An antibody Fv against a halobacterial output domain

The target is a halobacterial output domain-containing protein from the Natrialbaceae, and the sequence used here may be just one domain of it.

Target sequence: MEPEPRLNATAGSSSPTSVHHDFSGSQTASLAVIETVAAVSRMDPIELPPLYDVINPDALNTLFEPHERRTDSELRIEFSYNGFDIVVREGPEVVVRLED

Starting antibody Fv: VH: EVQLVESGGGLVKPGGSLKLSCAASGFPFKYYAMSWVRQTPEKRLEWVAMISFDSYYKYYPDSVKGRFTISRDNAKNTLYLQMSSLRSEDTAMYYCARILSKYNLDYWGQGTLVTVSA VL: DIQMTQSPASQSASLGESVTITCLASQTISDRLAWYQQKPGKSPQLLIYAANKLADGVPSRFSGSGSGTKFSFKISSLQAEDFVSYYCQQSYGYAITFGGGTKLEIK

Backbone model:
């Protein structure tokens, strides 16, 4: 039995230069990055390079943990992963910039 | 240095069960996808299970689906393969292997032998 | 499943010679092919991935080529330690499959 993907690839079709994924609740920032990049790449999450090679996933998850207290600070983390430019920011959301 | 050490193999009768373990060291295990691959007595290599770093995704070929379960304990740096309803064709050397990317298996353990015989 | 036909099943050669091993895929797999070396009594070791890229620490006498359905693996200037077994593996998806292997024997 194959596990179901966490993301539907049909979201965000109105923005051909980037894909935006809002993540909240039980999805961690590192999983949101992996799932979004997998969907954009049309790759299985297992076959992606380890996220650890470019950013510490535990640190990323800690920075974007859900909080009851709202913050006005602009938390924004940028890095390259699997050939894409990635932004994780308050929202919380992941943005994957598509390459031409 | 990366080390993967399998254990738990042995002789089992058809229909029996066995749980394999793979102790990992020398790399941050909890960030890597892992796999089990077996080598038959005829020296054929066959993939039997894959698991994502956080256990959310697990894949199996049809030949073992429903009988084998891959799992991991990231706190103990250990990968597992629970095998049930074993058949004679499951006789093989079982390797755990690290998935680097695009399903490339860059490090393999030394294997543990499973023999299924009446 | 994608079938991988590896040939030859065995090959004899002398020290210093070159050999070429081939794998044919039953459908296109782009460049998603790896080559592994297996010494007697040991597990496989990754030599080449993405058809032609050497894994870290692999000597430059090993090379790979091809795309689509036909792939070749070449060892130049054979050393004594090279007379072991070799396998190809397609990675066009999670359902990876391996070739039947080639045993390289010293003449």

The site spans short helices and the loops between them. On the target, hydrophobic Leu31, Ile34, Ile46, Pro49, Pro50, Tyr52 and Pro57 lie among acidic Glu35, Asp44, Glu47 and Asp58. Numbering runs sequentially along each chain and follows no antibody scheme.

All structures and changes in binding described here are predicted, and none is measured. Each mutant is built on the baseline, the best design up to that point, and compared with it.

We begin in CDR-H3 with heavy-chain Lys102Asn and Tyr103Ser. The lysine makes a backbone-to-backbone hydrogen bond with target Glu47, while the tyrosine lies against target Asp44, Ile46 and Glu47 and hydrogen-bonds to Asp44. With both mutations, the binder is predicted to grip far more loosely. No reliable pose emerges. Losing a broad ring and a positive charge beside an acidic stretch could each contribute.

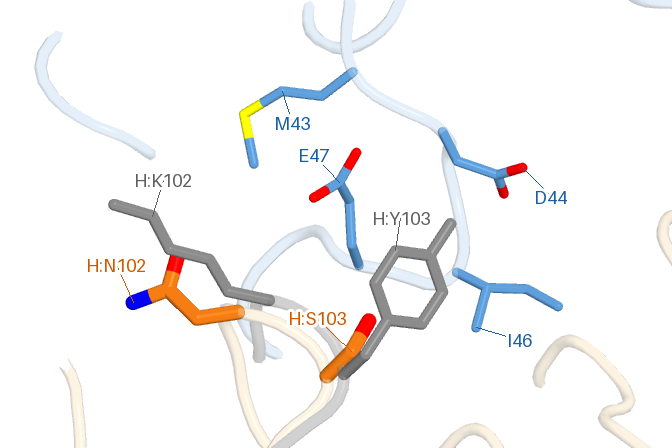
Heavy-chain Lys102Asn and Tyr103Ser laid onto the baseline pose near target Asp44, Ile46 and Glu47, with old side chains gray, new ones orange and target residues blue. Each close-up shows one of several predicted models, with close polar atoms joined by dashes; the text goes by what most predictions agree on, which may be fewer bonds.

The next mutant pairs heavy-chain Tyr103Phe, at that same ring, with light-chain Ser91Gly, where the serine has no steady target contact. The pair is predicted to enhance affinity and becomes the baseline. Phenylalanine keeps the packing on target Asp44, Ile46 and Glu47 without the hydrogen bond, so the hydroxyl appears dispensable. The glycine makes no steady contact either, and we cannot say which mutation supplies the gain.

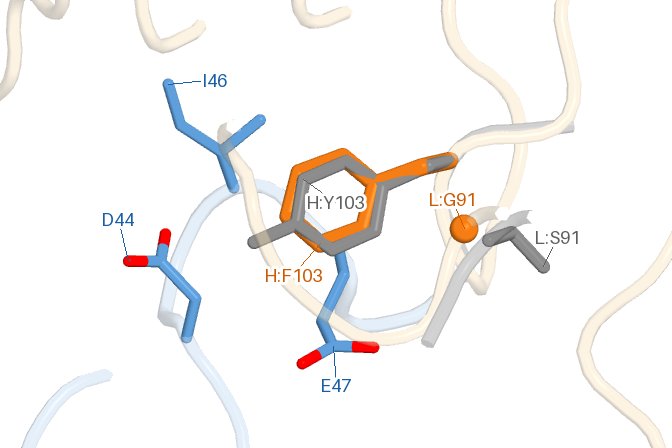
Heavy-chain Tyr103Phe and light-chain Ser91Gly, with target Asp44, Ile46 and Glu47.

Heavy-chain Ser101Thr and Lys102His alter the serine resting on target Pro49 and the lysine whose backbone pairs with target Glu47. The modelled interface is much less stable, with no dependable pose. Threonine adds only a methyl group, and histidine can offer the same backbone bond, so the contacts do not explain the loss.

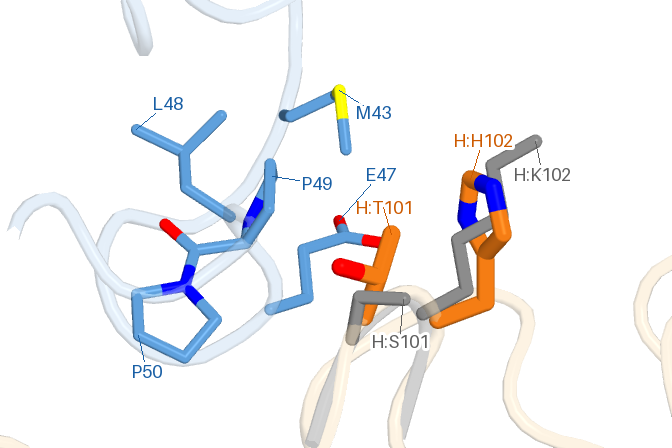
Heavy-chain Ser101Thr and Lys102His on the baseline pose, near target Met43, Glu47 and Pro49.

Now heavy-chain Lys102His, beside target Glu47, comes with light-chain Tyr94Ser, replacing a tyrosine that hydrogen-bonds to target Glu2. The predicted hold is far looser, and the binder cannot be placed with confidence. Serine is probably too short to reach Glu2, though that need not be the cause.

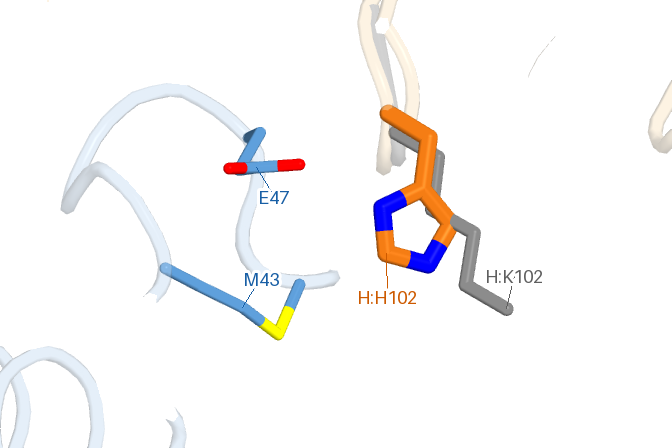
Heavy-chain Lys102His on the baseline pose, beside target Met43 and Glu47.

Another mutant combines heavy-chain Lys30His, Leu100Met and Phe103Arg with light-chain Arg32Tyr. The lysine and arginine form salt bridges to target Asp58 and Glu47 respectively, the leucine leans on target Pro50, and the phenylalanine covers target Asp44, Ile46 and Glu47. This interface is predicted to be far worse and has no trustworthy pose. Arginine might suit the nearby acids, but it is probably a poor substitute for a ring against Ile46, and the salt-bridging side chains are removed as well.

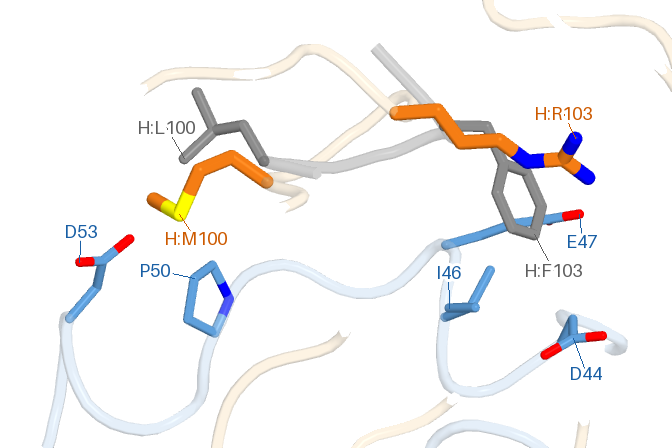
Heavy-chain Phe103Arg and Leu100Met, with target Asp44, Ile46, Glu47 and Pro50.

Next are heavy-chain Tyr31Arg, Asp54Leu and Tyr57Phe, with light-chain Arg32Lys. Heavy-chain Tyr31 lies against target Tyr52, Pro57 and Asp58, hydrogen-bonding to the last, and heavy-chain Asp54 only grazes target Leu31. Heavy-chain Tyr57 contacts target Pro3, Pro45 and Ile46 and hydrogen-bonds to Glu35, while the light-chain arginine pairs with target Glu47. Our model estimates that binding falls sharply, and it finds no firm pose. Losing the ring at heavy-chain 31 or the hydroxyl at 57 could be responsible, but neither is tested alone.

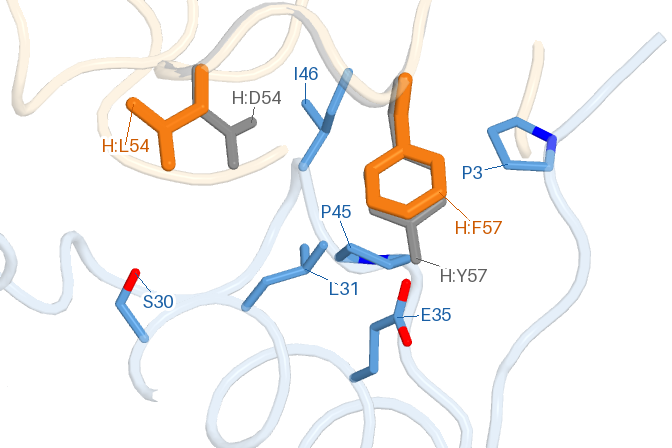
Heavy-chain Tyr57Phe and Asp54Leu on the baseline pose, near target Leu31, Glu35, Pro45 and Ile46.

Heavy-chain Lys58Ile, at a position with no steady target contact, is then paired with heavy-chain Lys102His, next to target Glu47. The binder is expected to grip much more loosely, and its placement is uncertain. Removing two lysines might reduce attraction to an acidic target, although the contacts offer no direct explanation.

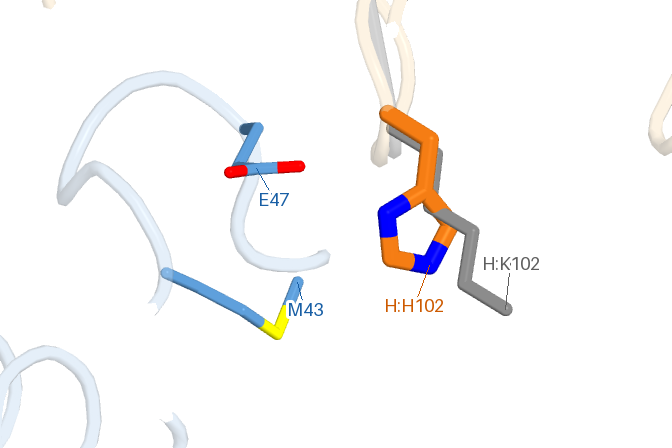
Heavy-chain Lys102His laid onto the baseline pose by target Met43 and Glu47.

Heavy-chain Leu100Gly comes with light-chain Ser30Asn, Gly91Ser and Tyr94Ser. The leucine rests on target Pro50 and the tyrosine bonds to target Glu2, while the other two make no steady contact. The set is predicted to reduce affinity greatly and yields no convincing pose. Glycine leaves no side chain to cover Pro50 and may make CDR-H3 floppier, one possible cause among several.

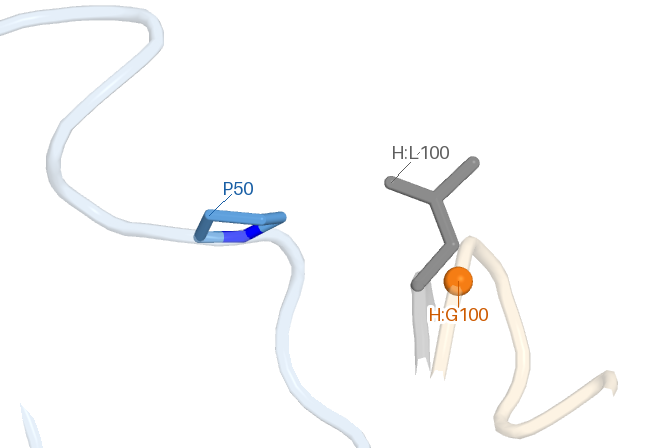
Heavy-chain Leu100Gly on the baseline pose, beside target Pro50.

Heavy-chain Asp54Gly and light-chain Tyr94Ser shorten the aspartate that brushes target Leu31 and the tyrosine bonded to target Glu2. The computed interface is much less stable, without a reliable pose. Both contacts look peripheral, so the size of the loss is unexplained.

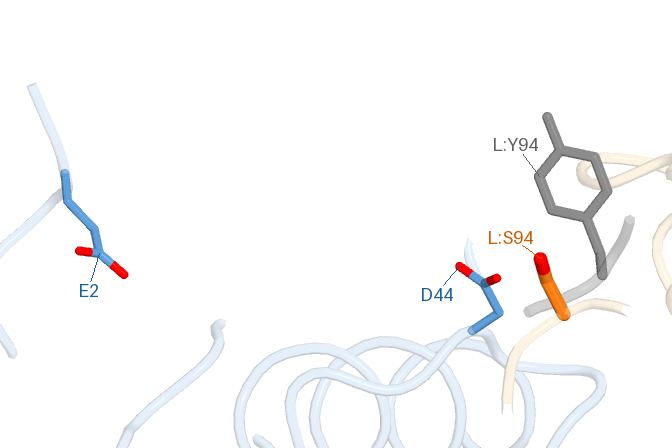
Light-chain Tyr94Ser, with target Glu2 and Asp44.

Back in CDR-H3, heavy-chain Lys102His is joined by heavy-chain Asn104Leu. The lysine's backbone bonds to target Glu47, and the asparagine has no steady target contact. The predicted hold is far looser, and no pose is well supported. Every mutant carrying this histidine has fared badly so far, but it has never been tried alone.

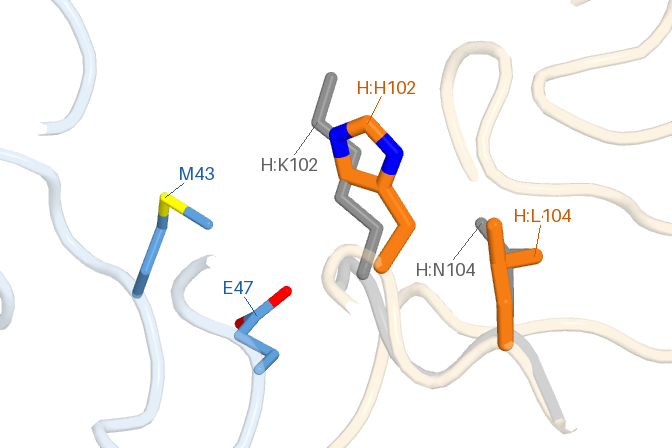
Heavy-chain Lys102His and Asn104Leu on the baseline pose, with target Met43 and Glu47.

The following mutant combines heavy-chain Asp54Gly, Ser101Thr and Lys102His with light-chain Tyr94Ser. In that order, the old residues skim target Leu31, rest on Pro49, pair with the Glu47 backbone and bond to Glu2. The interface is predicted to be better, and all four mutations enter the baseline.

Heavy-chain His102 keeps the backbone bond, adds a further hydrogen bond to target Glu47 and packs against target Met43. Heavy-chain Thr101 stays on Pro49, heavy-chain Gly54 has no steady contact, and light-chain Ser94 just brushes target Asp44. Elsewhere, heavy-chain Phe53 gains target Pro57, heavy-chain Tyr57 loses target Pro3, and light-chain Arg32 loses its salt bridge to Glu47. This mutant is the sum of two pairs that each fared very badly. Perhaps together they permit a small shift that lets the histidine fit, but no one mutation can take the credit.

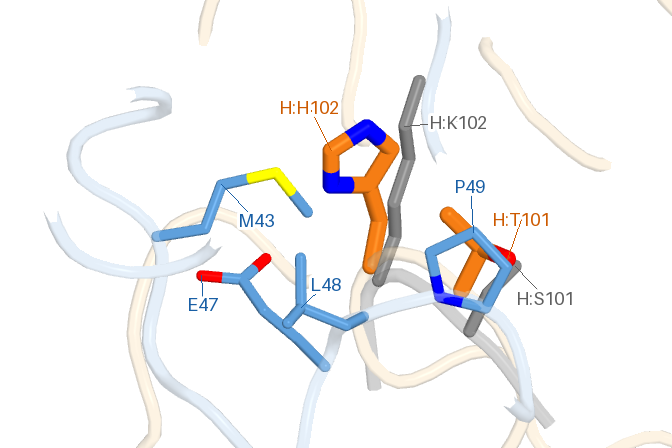
Heavy-chain Ser101Thr and Lys102His, with target Met43, Glu47, Leu48 and Pro49.

From here we try heavy-chain Pro28Asn, Tyr32Arg and Phe53Leu with light-chain Gly91Ser. The proline sits on target Tyr52, the tyrosine on Pro50 and the phenylalanine on Ile34 and Pro57, while the glycine grazes target Glu47. Our model estimates a large drop in binding and cannot settle on a pose. Replacing these rings with polar or smaller side chains probably spoils the fit to a largely hydrophobic surface.

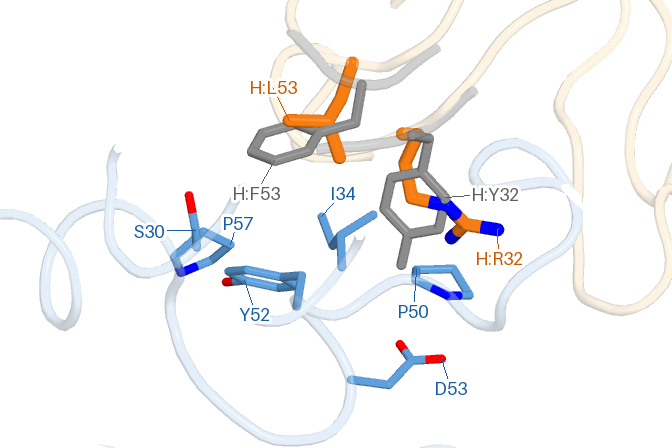
Heavy-chain Phe53Leu and Tyr32Arg on the baseline pose, near target Ile34, Pro50, Tyr52 and Pro57.

Heavy-chain Ser52Lys, Leu100Asp and Thr101Gly change residues lying against target Ile46, Pro50 and Pro49 respectively. They come with light-chain Ser94Ala, at the fringe of target Asp44. The binder is predicted to grip far more loosely and has no credible pose. Lysine may crowd the space beside Ile46, and aspartate puts a charge against a proline ring on an already acidic surface.

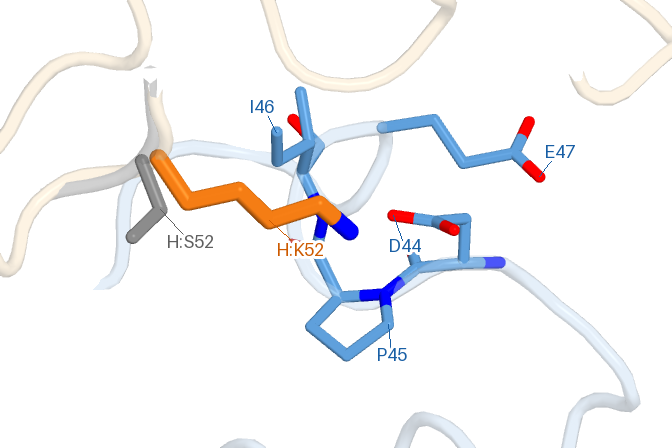
Heavy-chain Ser52Lys on the baseline pose, among target Asp44, Pro45, Ile46 and Glu47.

Heavy-chain Thr101Pro and His102Asn are combined with light-chain Gly91Ser and Tyr92His. The threonine contacts target Pro49, the histidine engages target Met43 and Glu47, and both light-chain residues only skim Glu47. The set is predicted to lower affinity sharply, leaving the pose unresolved. Proline could distort the backbone just beside its bond to Glu47, and asparagine may not reproduce the histidine's packing.

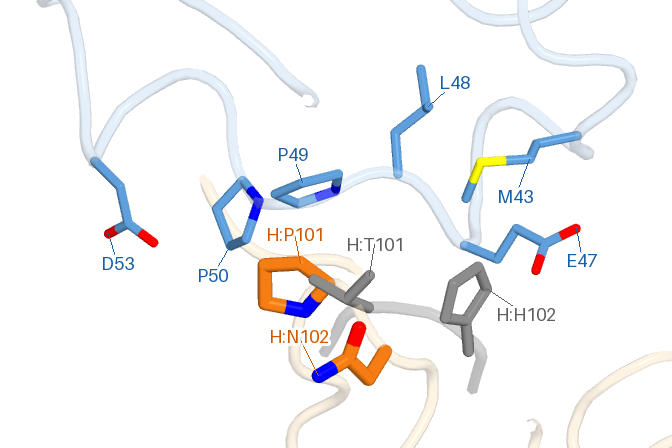
Heavy-chain Thr101Pro and His102Asn on the baseline pose, near target Met43, Glu47 and Pro49.

Heavy-chain Lys58Ile and Asn104Leu now appear together, at positions with no steady target contact. The modelled interface is more stable, and both are carried forward. Neither new side chain makes a steady contact, so any benefit is presumably indirect, perhaps through support of CDR-H2 and CDR-H3. Each fared very badly alongside heavy-chain Lys102His on an earlier baseline, so the surrounding sequence seems to matter.

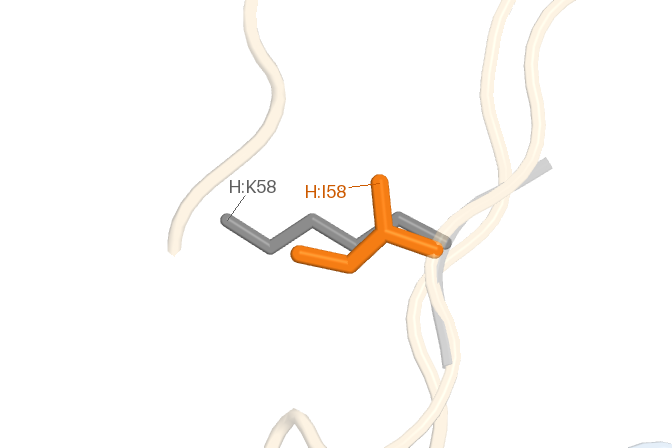
Heavy-chain Lys58Ile, with no target residue close enough to be drawn.

Heavy-chain Tyr32Ile and light-chain Ser94Asp replace the ring on target Pro50 and the serine that brushes target Asp44. The predicted hold is far looser. Isoleucine still meets Pro50 and also reaches target Tyr52, while the aspartate has no steady contact. Heavy-chain Ala33 gains target Ile46, but heavy-chain Phe53 loses target Pro57. The new carboxylate may be repelled by Asp44, or the branched isoleucine may seat the binder less well than a flat ring, despite the added contacts.

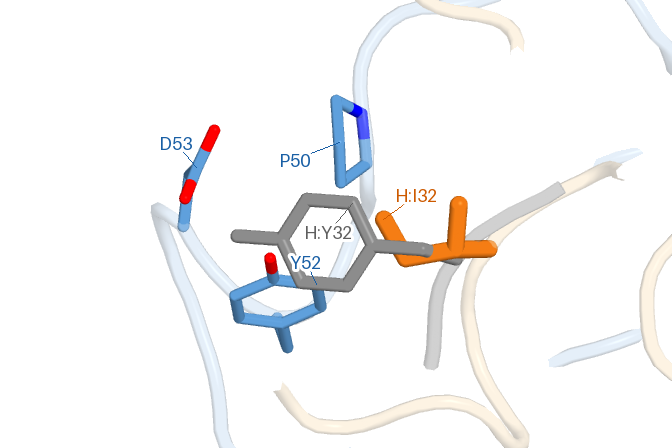
Heavy-chain Tyr32Ile, with target Pro50, Tyr52 and Asp53.

The best design overall carries heavy-chain Asp54Gly, Lys58Ile, Ser101Thr, Lys102His, Tyr103Phe and Asn104Leu, with light-chain Ser91Gly and Tyr94Ser. It is predicted to bind far better than the starting Fv, through a confidently modelled interface whose steady contacts all come from the heavy chain.

Final Fv: VH: EVQLVESGGGLVKPGGSLKLSCAASGFPFKYYAMSWVRQTPEKRLEWVAMISFGSYYIYYPDSVKGRFTISRDNAKNTLYLQMSSLRSEDTAMYYCARILTHFLLDYWGQGTLVTVSA VL: DIQMTQSPASQSASLGESVTITCLASQTISDRLAWYQQKPGKSPQLLIYAANKLADGVPSRFSGSGSGTKFSFKISSLQAEDFVSYYCQQGYGSAITFGGGTKLEIK

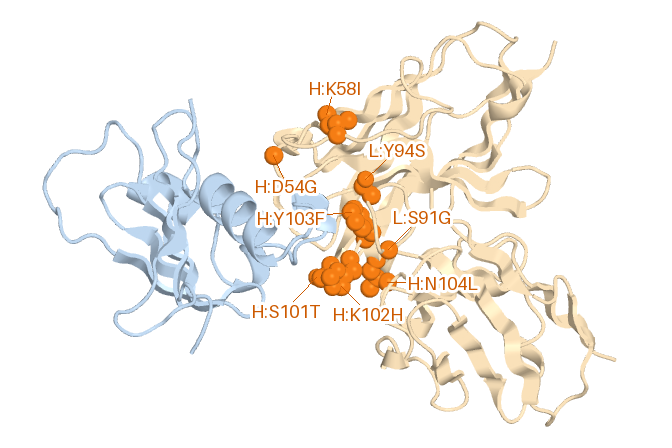
The whole final complex, with the target pale blue, the binder pale orange and side chains that differ from the start as orange spheres.

The predictions favor a binder that surrounds target Ile46, here with a small heavy-chain Ser52, an aliphatic Ile99 and aromatic Tyr57, Tyr59 and Phe103. They also favor rings and other uncharged side chains over the target's Pro49, Pro50, Tyr52, Ile34 and Pro57, supplied by heavy-chain Pro28, Tyr31, Tyr32, Phe53, Leu100 and Thr101.

The target's acids are met by heavy-chain partners: Lys30 and Tyr31 for Asp58, Tyr57 for Glu35, Tyr59 for Asp44 and His102 for Glu47. That histidine is favored only in the company of heavy-chain Gly54 and Thr101 and light-chain Ser94. The hydroxyl at heavy-chain 103 and the light-chain bonds to target Glu2 and Glu47 appear expendable.

The predictions argue against removing the interface rings, putting charges against the target's prolines or Ile46, and adding acid near target Asp44. Every mutant changes several positions, so these preferences are inferences, and a mutation that fares badly in one combination may still belong in another.